Researcher: The surface this antibody Fv covers spans helices, strands and loops of a DUF4440 domain-containing protein from Pseudomonadota.

The target sequence: MDDRQTIVRANVLKAAVEDLLNNRQLSVEEAMDRHFSPDFRQCTNGFREDRTAVSERIVQLREDLQHATFVVRDEFCCGNRYAQRHTIALAMRHGPALALNVYVFAERDADGRFLWIDEAVHPAAVA

The starting design: VH: EVQLVQSGAEVKKPGASVKVSCKASGYNFLIYPMSWVRQAPGQRLEWMGYIKPKNGDTKYNEKFTGRVTITRDTSASTAYMELSSLRSEDTAVYYCARIQILLFGPNFQSLAYWGQGTLVTVSS VL: DIQMTQSPSSLSASVGDRVTITCRASQDINYALNWYQQKPGKAPKLLLYYARFFHSGVPSRFSGSGSGTDYTLTISSLQPEDFATYFCQQSFGDPWTFGGGTKVEIK

Predicted complex (target, then binder):
């Protein structure tokens, strides 16, 4: 068995989401290239998307979003496998803020980029 | 301010075609898919399909496959819906509506902005 | 196709009443449900999305709840401007489908 150090800066997914949603000095594609493999796939509540579909959604979300606040609740790695849960609050340019509870399983490649994310997303109370 | 302005009412005979336009303003037309939805008198709304303006990709409700064509002109920020082989049951108000993804994921889509509607009457 | 069944199809109510409208999907739609208001001769207006989140400008007297196959729209204290037809729409599956609507009328 490979003696892997847990790749472990806490906040691995948080850093990716910060670049996707809050770091407007990066294009969405630049943020995707930094954190996600070229073959990245996502499954959210049973809906599968390829990398292109995810990128298109993030472009749209950036137009509607003022700021995202991402609070890590749990995070751990084991080799290339990754698990995390968080609360994310979205401050919208128009309309009320909203919040989600998110549970994540994923796999990362040797470079630390996400190969796939499988997540469950539930509405949360907005404080 | 997001606005969707549709072309005027049309009266058609059975077997003809109709093409309804939807001119968008107040936002970047290329970013948001445009949906078409119709409502026959006293009936529920029916989703007809959408177009992604950036690349022209479409998806259609199978109920209308073969009869509906959704297109766009990006330089005019305008979407079009054409329905062919019209029948009397196609009499309805036709709406364009911008698809908005408000959260993470395709199942978070909604129709937040609507055109004023275009009445198409099919009669002999 | 995912069938959306609304109930009741109509109701009569007075200003100030609490109104509850239900929407049932033929399969689990995992919160992928939107609520719309439509007045005669007008385009629909989005009220709630993802079962419970407010669209811009929607009064707090509107609320949404539910999960799985069963969802509700509640108006806590009906106002004169709320007399309209309300309908749900699922965005879980292709094609997107709408409920038959609930007409809220003055008693």
């Amino acid at each position: 068995m490979d003696d892997r150090q847990t790749i472990v800066r806490a906040n691995v997914l948080k850093a990716a989401v910060e670049d996707l949603l809050n770091n407007r000095q990066l294009s969405v594609e630049e943020a995707m290239d930094r954190h996600f493999s070229p073959d990245f796939r996502q499954c959210t509540n049973g809906f599968r998307e390829d990398r292109t579909a995810v990128s298109e959604r993030i472009v749209q979300l950036r137009e509607d979003l003022q700021h995202a606040t991402f609070v890590v609740r749990d995070e751990f790695c084991c080799g290339n496998r990754y698990a995390q849960r968080h609360t994310i609050a979205l401050a919208m340019r128009h309309g009320p803020a909203l919040a989600l509870n998110v549970y994540v399983f994923a796999e990362r490649d040797a470079d630390g980029r996400f190969l796939w994310i499988d997540e469950a997303v539930h509405p949360a109370a907005v404080a | 301010e997001v606005q969707l302005v549709q072309s005027g009412a049309e009266v058609k005979k059975p077997g003809a075609s109709v093409k309804v336009s939807c001119k968008a303003s107040g936002y970047n037309f290329l970013i948001y898919p445009m949906s078409w939805v119709r409502q026959a008198p006293g009936q529920r709304l029916e989703w007809m399909g959408y177009i992604k303006p950036k690349n022209g990709d479409t998806k259609y409700n199978e109920k209308f496959t073969g009869r509906v064509t959704i297109t766009r002109d990006t330089s005019a920020s305008t979407a079009y819906m054409e329905l062919s082989s019209l029948r009397s049951e196609d009499t309805a108000v036709y709406y364009c509506a911008r698809i908005q993804i408000l959260l993470f994921g395709p199942n978070f889509q909604s129709l937040a902005y609507w055109g004023q509607g275009t009445l198409v009457t099919v009669s002999s | 196709d995912i069938q959306m069944t609304q109930s009741p199809s109509s109701l009569s109510a007075s200003v100030g009443d609490r109104v509850t409208i239900t929407c049932r999907a033929s399969q689990d739609i995992n919160y992928a449900l939107n609520w719309y208001q439509q007045k005669p001769g007008k385009a629909p207006k989005l009220l709630l999305y993802y079962a419970r989140f407010f669209h811009s400008g929607v009064p707090s007297r509107f609320s949404g709840s539910g999960s799985g196959t069963d969802y509700t729209l509640t108006i806590s204290s009906l106002q004169p401007e709320d007399f309209a037809t309300y309908f749900c729409q699922q965005s879980f599956g292709d094609p997107w489908t709408f409920g038959g609507g609930t007409k809220v009328e003055i008693k």

Modeller: All structures and binding effects here are computed, not measured. Numbering is sequential along each chain. Binder residues carry HC (heavy chain) or LC (light chain); unprefixed residues are the target's. Each round is compared with the template, the best design so far.

Researcher: Take valine in place of HC Leu103 in CDR-H3, isoleucine in place of LC Tyr31 in CDR-L1, and tyrosine in place of LC Phe53 in CDR-L2. Stronger, weaker or unchanged?

Modeller: Weaker, as predicted. HC Val103 trades Leu98 for Leu61, Leu90 and a backbone hydrogen bond to Arg57. LC Ile31 loses Pro123, and LC Tyr53 loses Leu98 and Leu100, so thinner light-chain packing may be responsible.

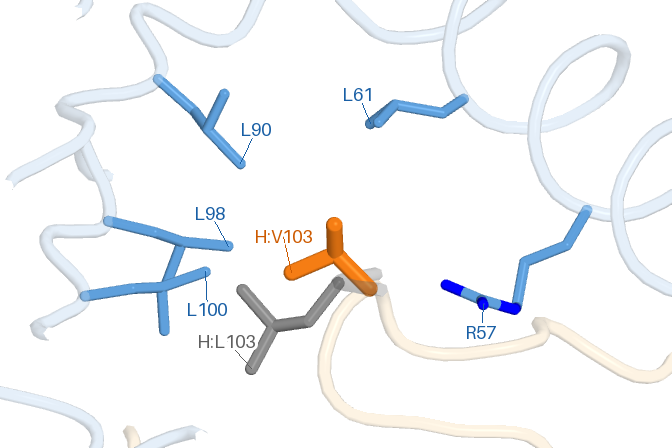
Valine in place of HC Leu103 near Arg57, Leu61, Leu90 and Leu98, with the old side chain gray, the new orange and the target blue. The close-ups each come from a single predicted structure, whose polar contacts are dashed; some don't hold up in repeat predictions, and the text doesn't count them.

Researcher: Is binding lower or higher with tyrosines in place of HC Pro106 and HC Asn107?

Modeller: Lower, in the prediction. HC Tyr107 gains packing around Thr44 and Phe47 and a hydrogen bond to Asn45, but HC Tyr106 loses Glu49. Proline's rigidity may matter to CDR-H3.

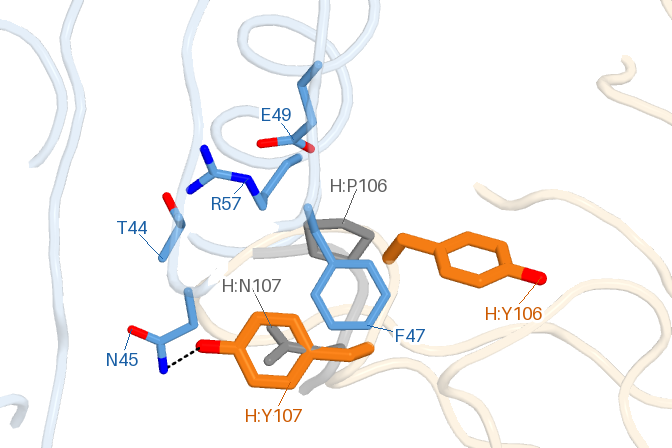
Tyrosines in place of HC Pro106 and HC Asn107, with Thr44, Asn45, Phe47 and Glu49.

Researcher: How does leucine in place of LC Phe54, with aspartate in place of LC Ser56, compare?

Modeller: It is predicted to outperform the template, and both replacements carry forward. LC Leu54 largely releases Pro96. Where serine only grazed that loop, LC Asp56 rests against His94 and Gly95 and hydrogen-bonds to the latter's backbone, plausibly anchoring CDR-L2.

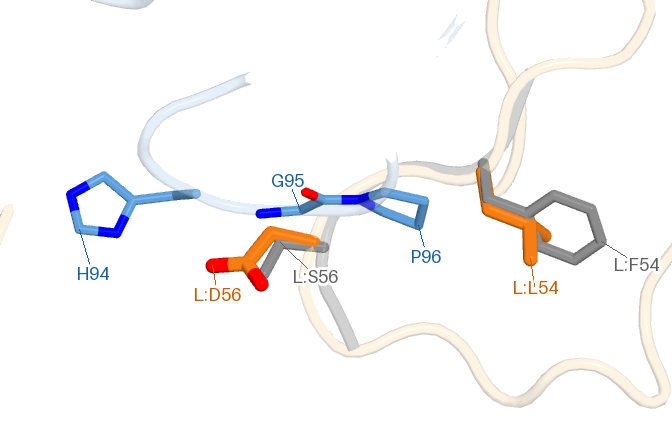
Leucine in place of LC Phe54 and aspartate in place of LC Ser56, with His94, Gly95 and Pro96.

Researcher: Do glutamines in place of HC Pro33 in CDR-H1 and LC Asn30 in CDR-L1 do anything?

Modeller: Not really; predicted binding is about the same, so the template stays. HC Gln33 loses a marginal touch on Gln60, and LC Gln30 only brushes Asn45, where asparagine packed.

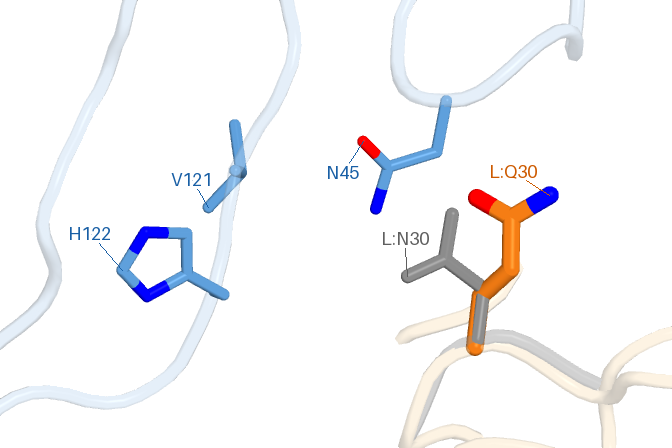
Glutamine in place of LC Asn30, with Asn45, Val121 and His122.

Researcher: Is it worth pursuing phenylalanine in place of HC Leu103, lysine in place of LC Tyr31, asparagine in place of LC Asp56, and histidine in place of LC Phe92 in CDR-L3?

Modeller: No, it is predicted to bind worse. HC Phe103 reaches Leu61 and Leu90 but gives up Leu98 and the Arg57 bond, and LC His92 settles against Phe47. LC Lys31 leaves His122 and Pro123, while LC Asn56 loses His94 and the Gly95 bond. Those losses probably outweigh the gains.

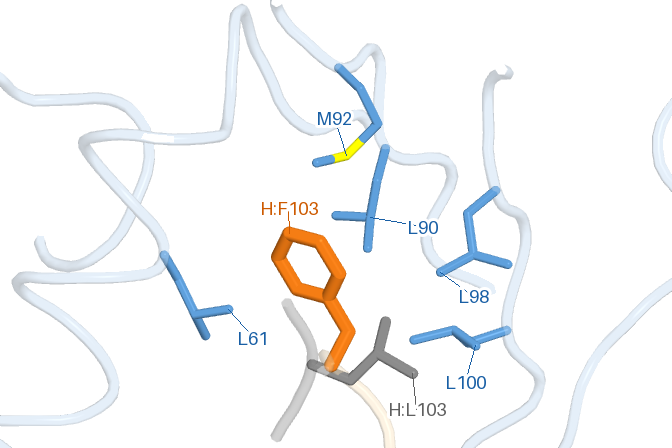
Phenylalanine in place of HC Leu103, with Leu61, Leu90, Leu98 and Leu100.

Researcher: Stronger, weaker or unchanged: arginine in place of HC Tyr32, tyrosine in place of HC Phe104, and isoleucine in place of HC Gly105?

Modeller: Weaker, by prediction. HC Arg32 turns a hydrogen bond with Asp64 into a salt bridge, HC Tyr104 bonds to His86, and HC Ile105 reaches Val121. However, HC Ile31 loses Val59 and Gln60, and HC Lys52 loses its Glu56 salt bridge, suggesting a disturbed fit along the helix.

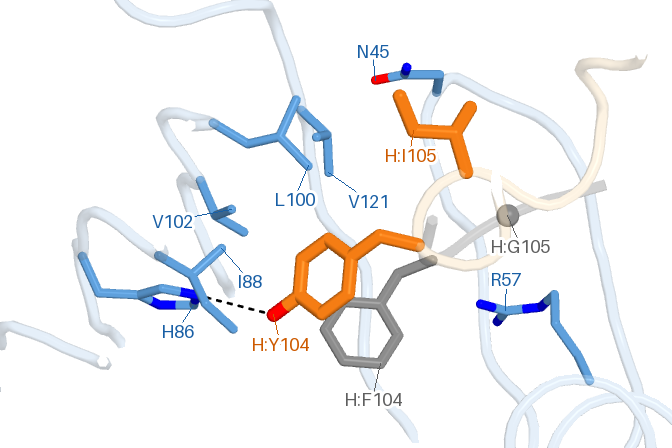
Tyrosine in place of HC Phe104 and isoleucine in place of HC Gly105, with His86, Ile88 and Val121.

Researcher: Lower or higher with arginine in place of HC Tyr32, tyrosine in place of HC Phe104, glutamine in place of HC Asn107, and proline in place of LC Arg52?

Modeller: Predicted binding is higher, and all four enter the template. HC Arg32 pairs its positive charge with both Glu63 and Asp64. HC Tyr104, HC Gln107 and LC Pro52 keep their predecessors' contacts with Ile88, Phe47 and Pro123, respectively. The previous round shares two of these replacements, which casts suspicion on its HC Ile105 without isolating it.

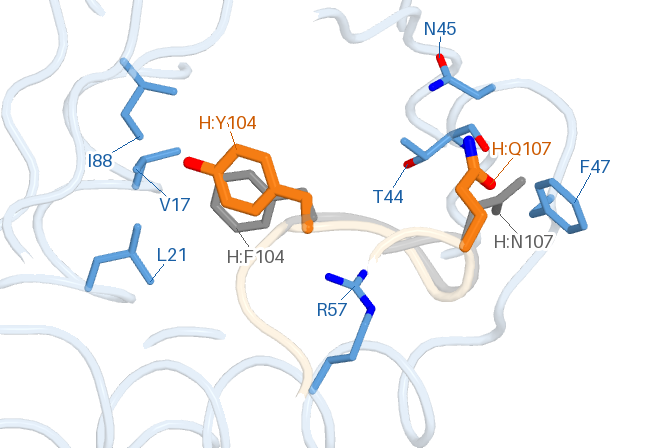
Tyrosine in place of HC Phe104 and glutamine in place of HC Asn107, with Phe47 and Ile88.

Researcher: How about aspartate in place of HC Ile101, tryptophan in place of HC Tyr104, leucine in place of HC Gly105, and isoleucine in place of LC Phe53?

Modeller: Its predicted affinity falls far short of the template's. HC Asp101 loses Arg57 and Gln60, and HC Trp104 moves from Ile88 to those helix residues. HC Leu105 meets Thr44 and Val121, but the following residues lose contacts, suggesting a rearranged CDR-H3. LC Ile53 keeps only Leu98.

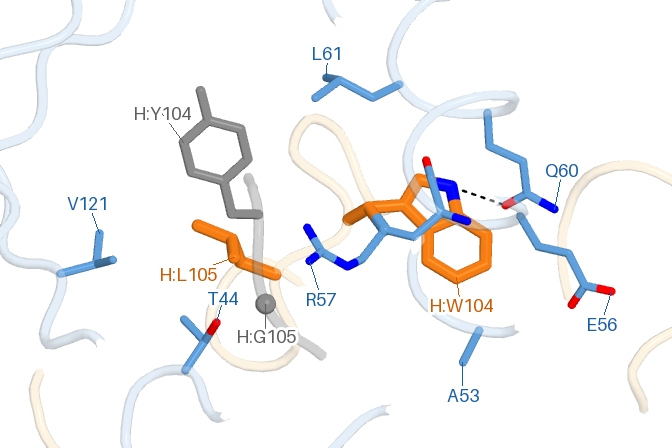
Tryptophan in place of HC Tyr104 and leucine in place of HC Gly105, the old binder overlaid on the new pose, with Thr44, Arg57, Gln60 and Val121.

Researcher: Does anything change with asparagine in place of HC Ile31, methionine in place of framework LC Tyr49, isoleucine in place of LC Phe53, and lysine in place of LC Asp56?

Modeller: Yes, predicted binding weakens greatly. HC Asn31 bonds to Glu63 but leaves Val59. LC Met49 loses Leu98, LC Ile53 loses Leu100 and Pro123, and LC Lys56 lacks the Gly95 bond. Flat aromatic rings seem to cover this hydrophobic patch better.

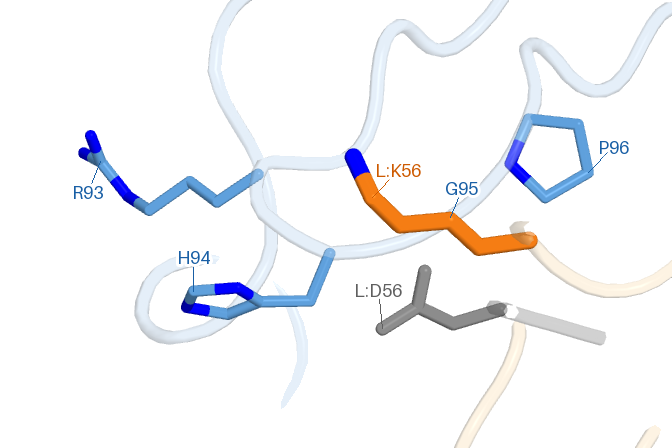
Lysine in place of LC Asp56, with Arg93, His94, Gly95 and Pro96.

Researcher: Is histidine in place of HC Tyr104, aspartate in place of HC Gln107, and tyrosine in place of LC Phe53 worth pursuing?

Modeller: No, it is expected to bind worse. New hydrogen bonds join HC His104 to Glu119, HC Asp107 to Asn45, and LC Tyr53 to the Ala99 and Ala124 backbone. Yet these residues abandon Ile88, Phe47 and Leu100, respectively. Polar groups must shed water to bond, so they may not repay the lost packing.

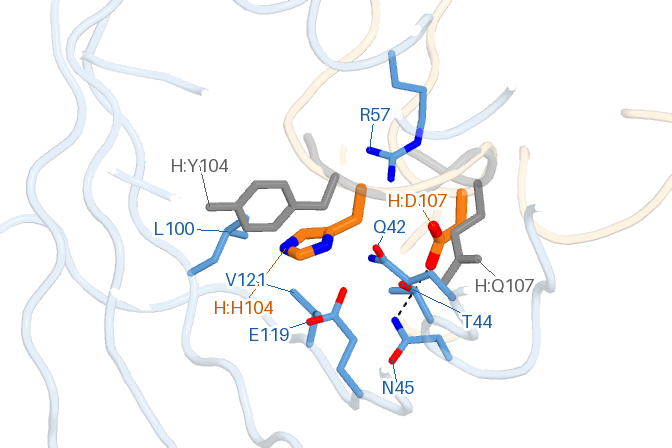
Histidine in place of HC Tyr104 and aspartate in place of HC Gln107, with Thr44, Asn45, Glu119 and Val121.

Researcher: Stronger, weaker or unchanged for isoleucine in place of HC Pro106 and leucine in place of LC Pro52?

Modeller: The prediction is weaker. LC Leu52 retains Pro123, but HC Ile106 loses Glu49, as tyrosine did, and HC Phe108 leaves Thr44. Removing two prolines may loosen the loops.

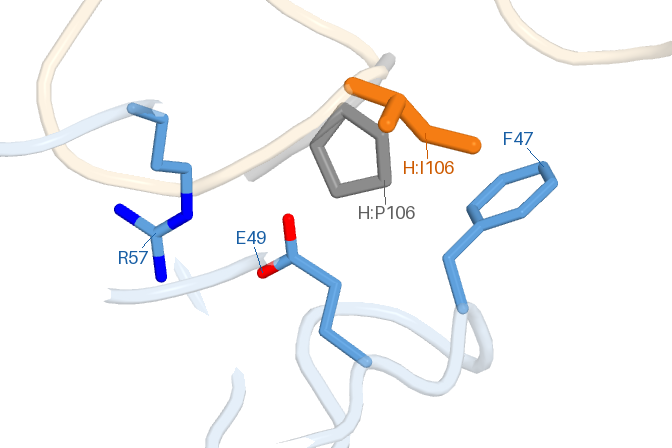
Isoleucine in place of HC Pro106, with Phe47, Glu49 and Arg57.

Researcher: Lower or higher with glutamate in place of HC Arg32, alanine in place of HC Pro33, and phenylalanine in place of LC Tyr49?

Modeller: Computed binding is lower. HC Glu32 forfeits both salt bridges and sets a negative charge beside Asp64, the likeliest cause. HC Ala33 loses only a glancing contact, and LC Phe49 keeps Leu98.

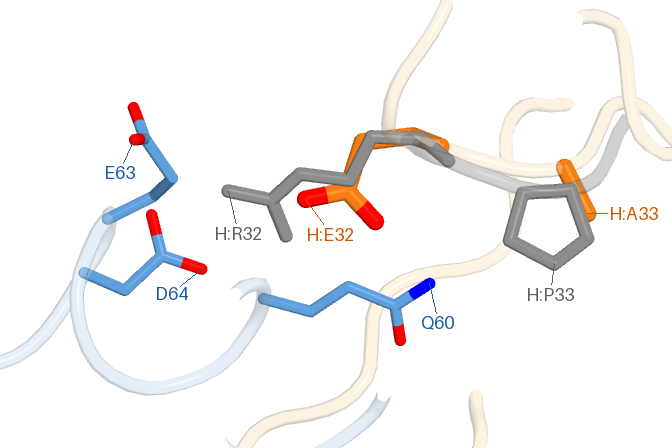
Glutamate in place of HC Arg32 and alanine in place of HC Pro33, with Gln60, Glu63 and Asp64.

Researcher: How does the template compare with a variant carrying glutamine in place of HC Leu102, asparagine in place of HC Gln107, threonine in place of LC Asn30, and isoleucine in place of LC Phe53?

Modeller: The variant is predicted to fall short. HC position 102 is marginal either way, and LC Thr30 gains packing on Asn45. The shorter HC Asn107 slackens on Phe47, and LC Ile53 again sheds Leu100 and Pro123; either could contribute.

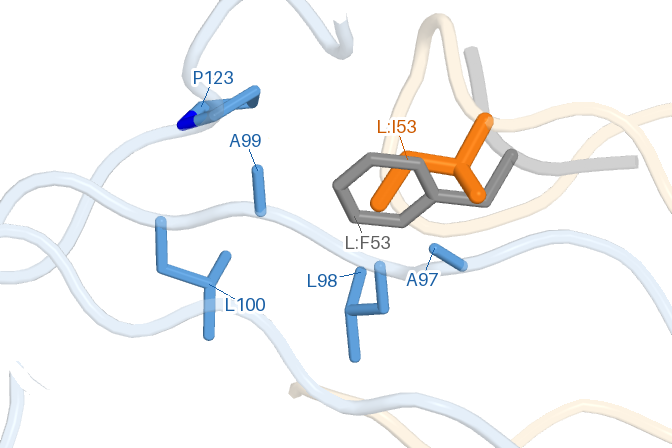
Isoleucine in place of LC Phe53, with Leu98, Leu100 and Pro123.

Researcher: Is there any effect from serine in place of HC Gly105, leucine in place of LC Tyr31, and arginine in place of LC Asp56?

Modeller: Yes, a large predicted weakening. HC Ser105 only skims the target, LC Leu31 loses His122, and LC Arg56 loses Gly95. Even serine might restrict a backbone shape that glycine allows, though the blame cannot be apportioned.

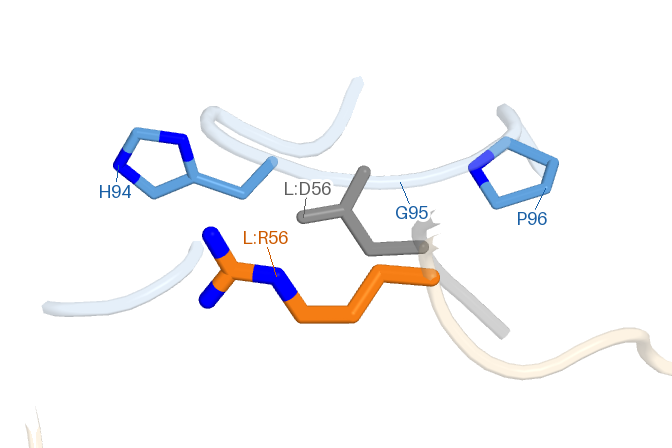
Arginine in place of LC Asp56, with His94, Gly95 and Pro96.

Researcher: Are histidines in place of HC Ile101 and HC Phe108 worth pursuing?

Modeller: Not for binding, which is modelled as about unchanged, so the template stays. HC His101 preserves packing on Arg57 and Gln60. HC His108 leaves Thr44 and mostly Val121, suggesting those contacts are dispensable.

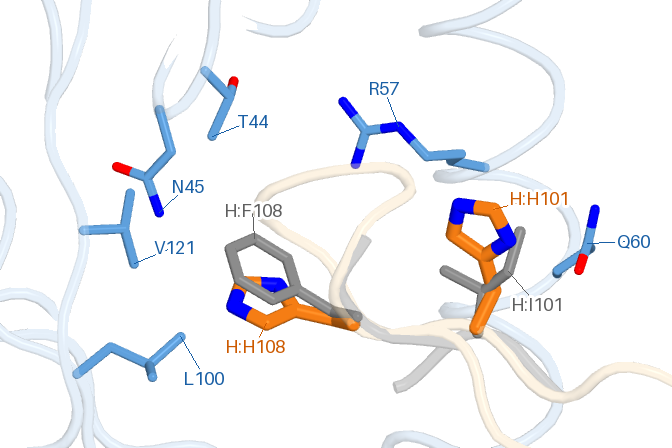
Histidines in place of HC Ile101 and HC Phe108, with Thr44, Arg57, Gln60 and Val121.

Researcher: Stronger, weaker or unchanged: glycines in place of HC Leu103 and HC Phe108, and glutamine in place of LC Asn30?

Modeller: Stronger, as predicted, and all three carry forward. LC Gln30 now packs against Asn45 and bonds to its backbone, though it brought no evident gain in the earlier pairing. The glycines surrender packing on Leu100, Thr44 and Val121, and HC Arg32 loses Glu63, while HC Pro106 gains Thr44. Contacts alone don't explain the improvement; a less crowded CDR-H3 may settle more easily.

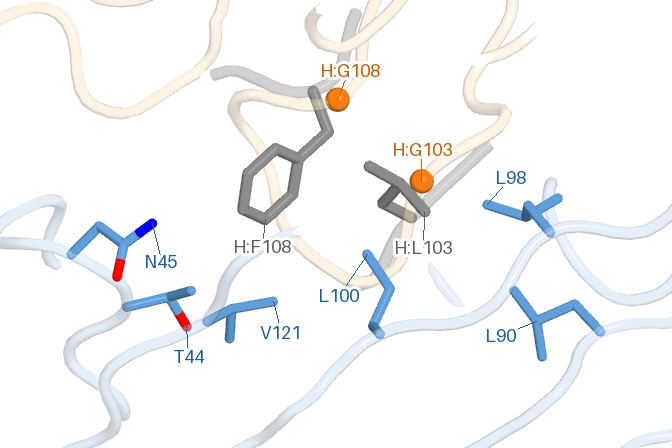
Glycines in place of HC Leu103 and HC Phe108, with Thr44, Leu98, Leu100 and Val121.

Researcher: Which design is best overall?

Modeller: That one, with a confidently modelled interface and far better predicted binding than the start. Its sequence is VH: EVQLVQSGAEVKKPGASVKVSCKASGYNFLIRPMSWVRQAPGQRLEWMGYIKPKNGDTKYNEKFTGRVTITRDTSASTAYMELSSLRSEDTAVYYCARIQILGYGPQGQSLAYWGQGTLVTVSS VL: DIQMTQSPSSLSASVGDRVTITCRASQDIQYALNWYQQKPGKAPKLLLYYAPFLHDGVPSRFSGSGSGTDYTLTISSLQPEDFATYFCQQSFGDPWTFGGGTKVEIK

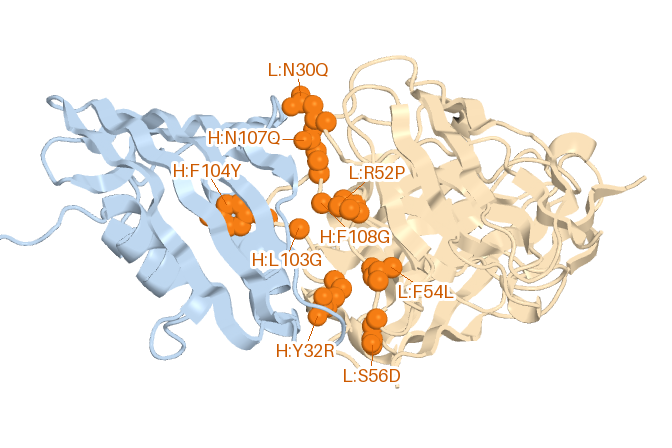
The final complex, target pale blue and binder pale orange, with side chains that differ from the start as orange spheres.

Researcher: What does this target want from a binder?

Modeller: Replacements came in groups, so individual preferences are inferences. Along the helix, the predictions favor HC Arg32 against Asp64, HC Lys52 against Glu56, a hydrogen bond from HC Gln100 to Asp64, and packing from HC positions 31 and 101.

In CDR-H3, they favor HC Tyr104 on Ile88, Leu100, Val102 and Val121, with HC Pro106 and HC Gln107 on Phe47. Glycine suits HC position 105 and, as a pair, 103 and 108.

On the light chain, they favor aromatic rings at LC positions 31, 49, 50 and 53 over Leu98, Leu100 and Pro123, with LC Gln30 at Asn45 and LC Asp56 beside His94 and Gly95.

They disfavor negative charge facing Asp64, positive charge at LC position 56, replacing HC Gly105, HC Pro106, LC Tyr31 or LC Phe53, and trading hydrophobic packing for hydrogen bonds.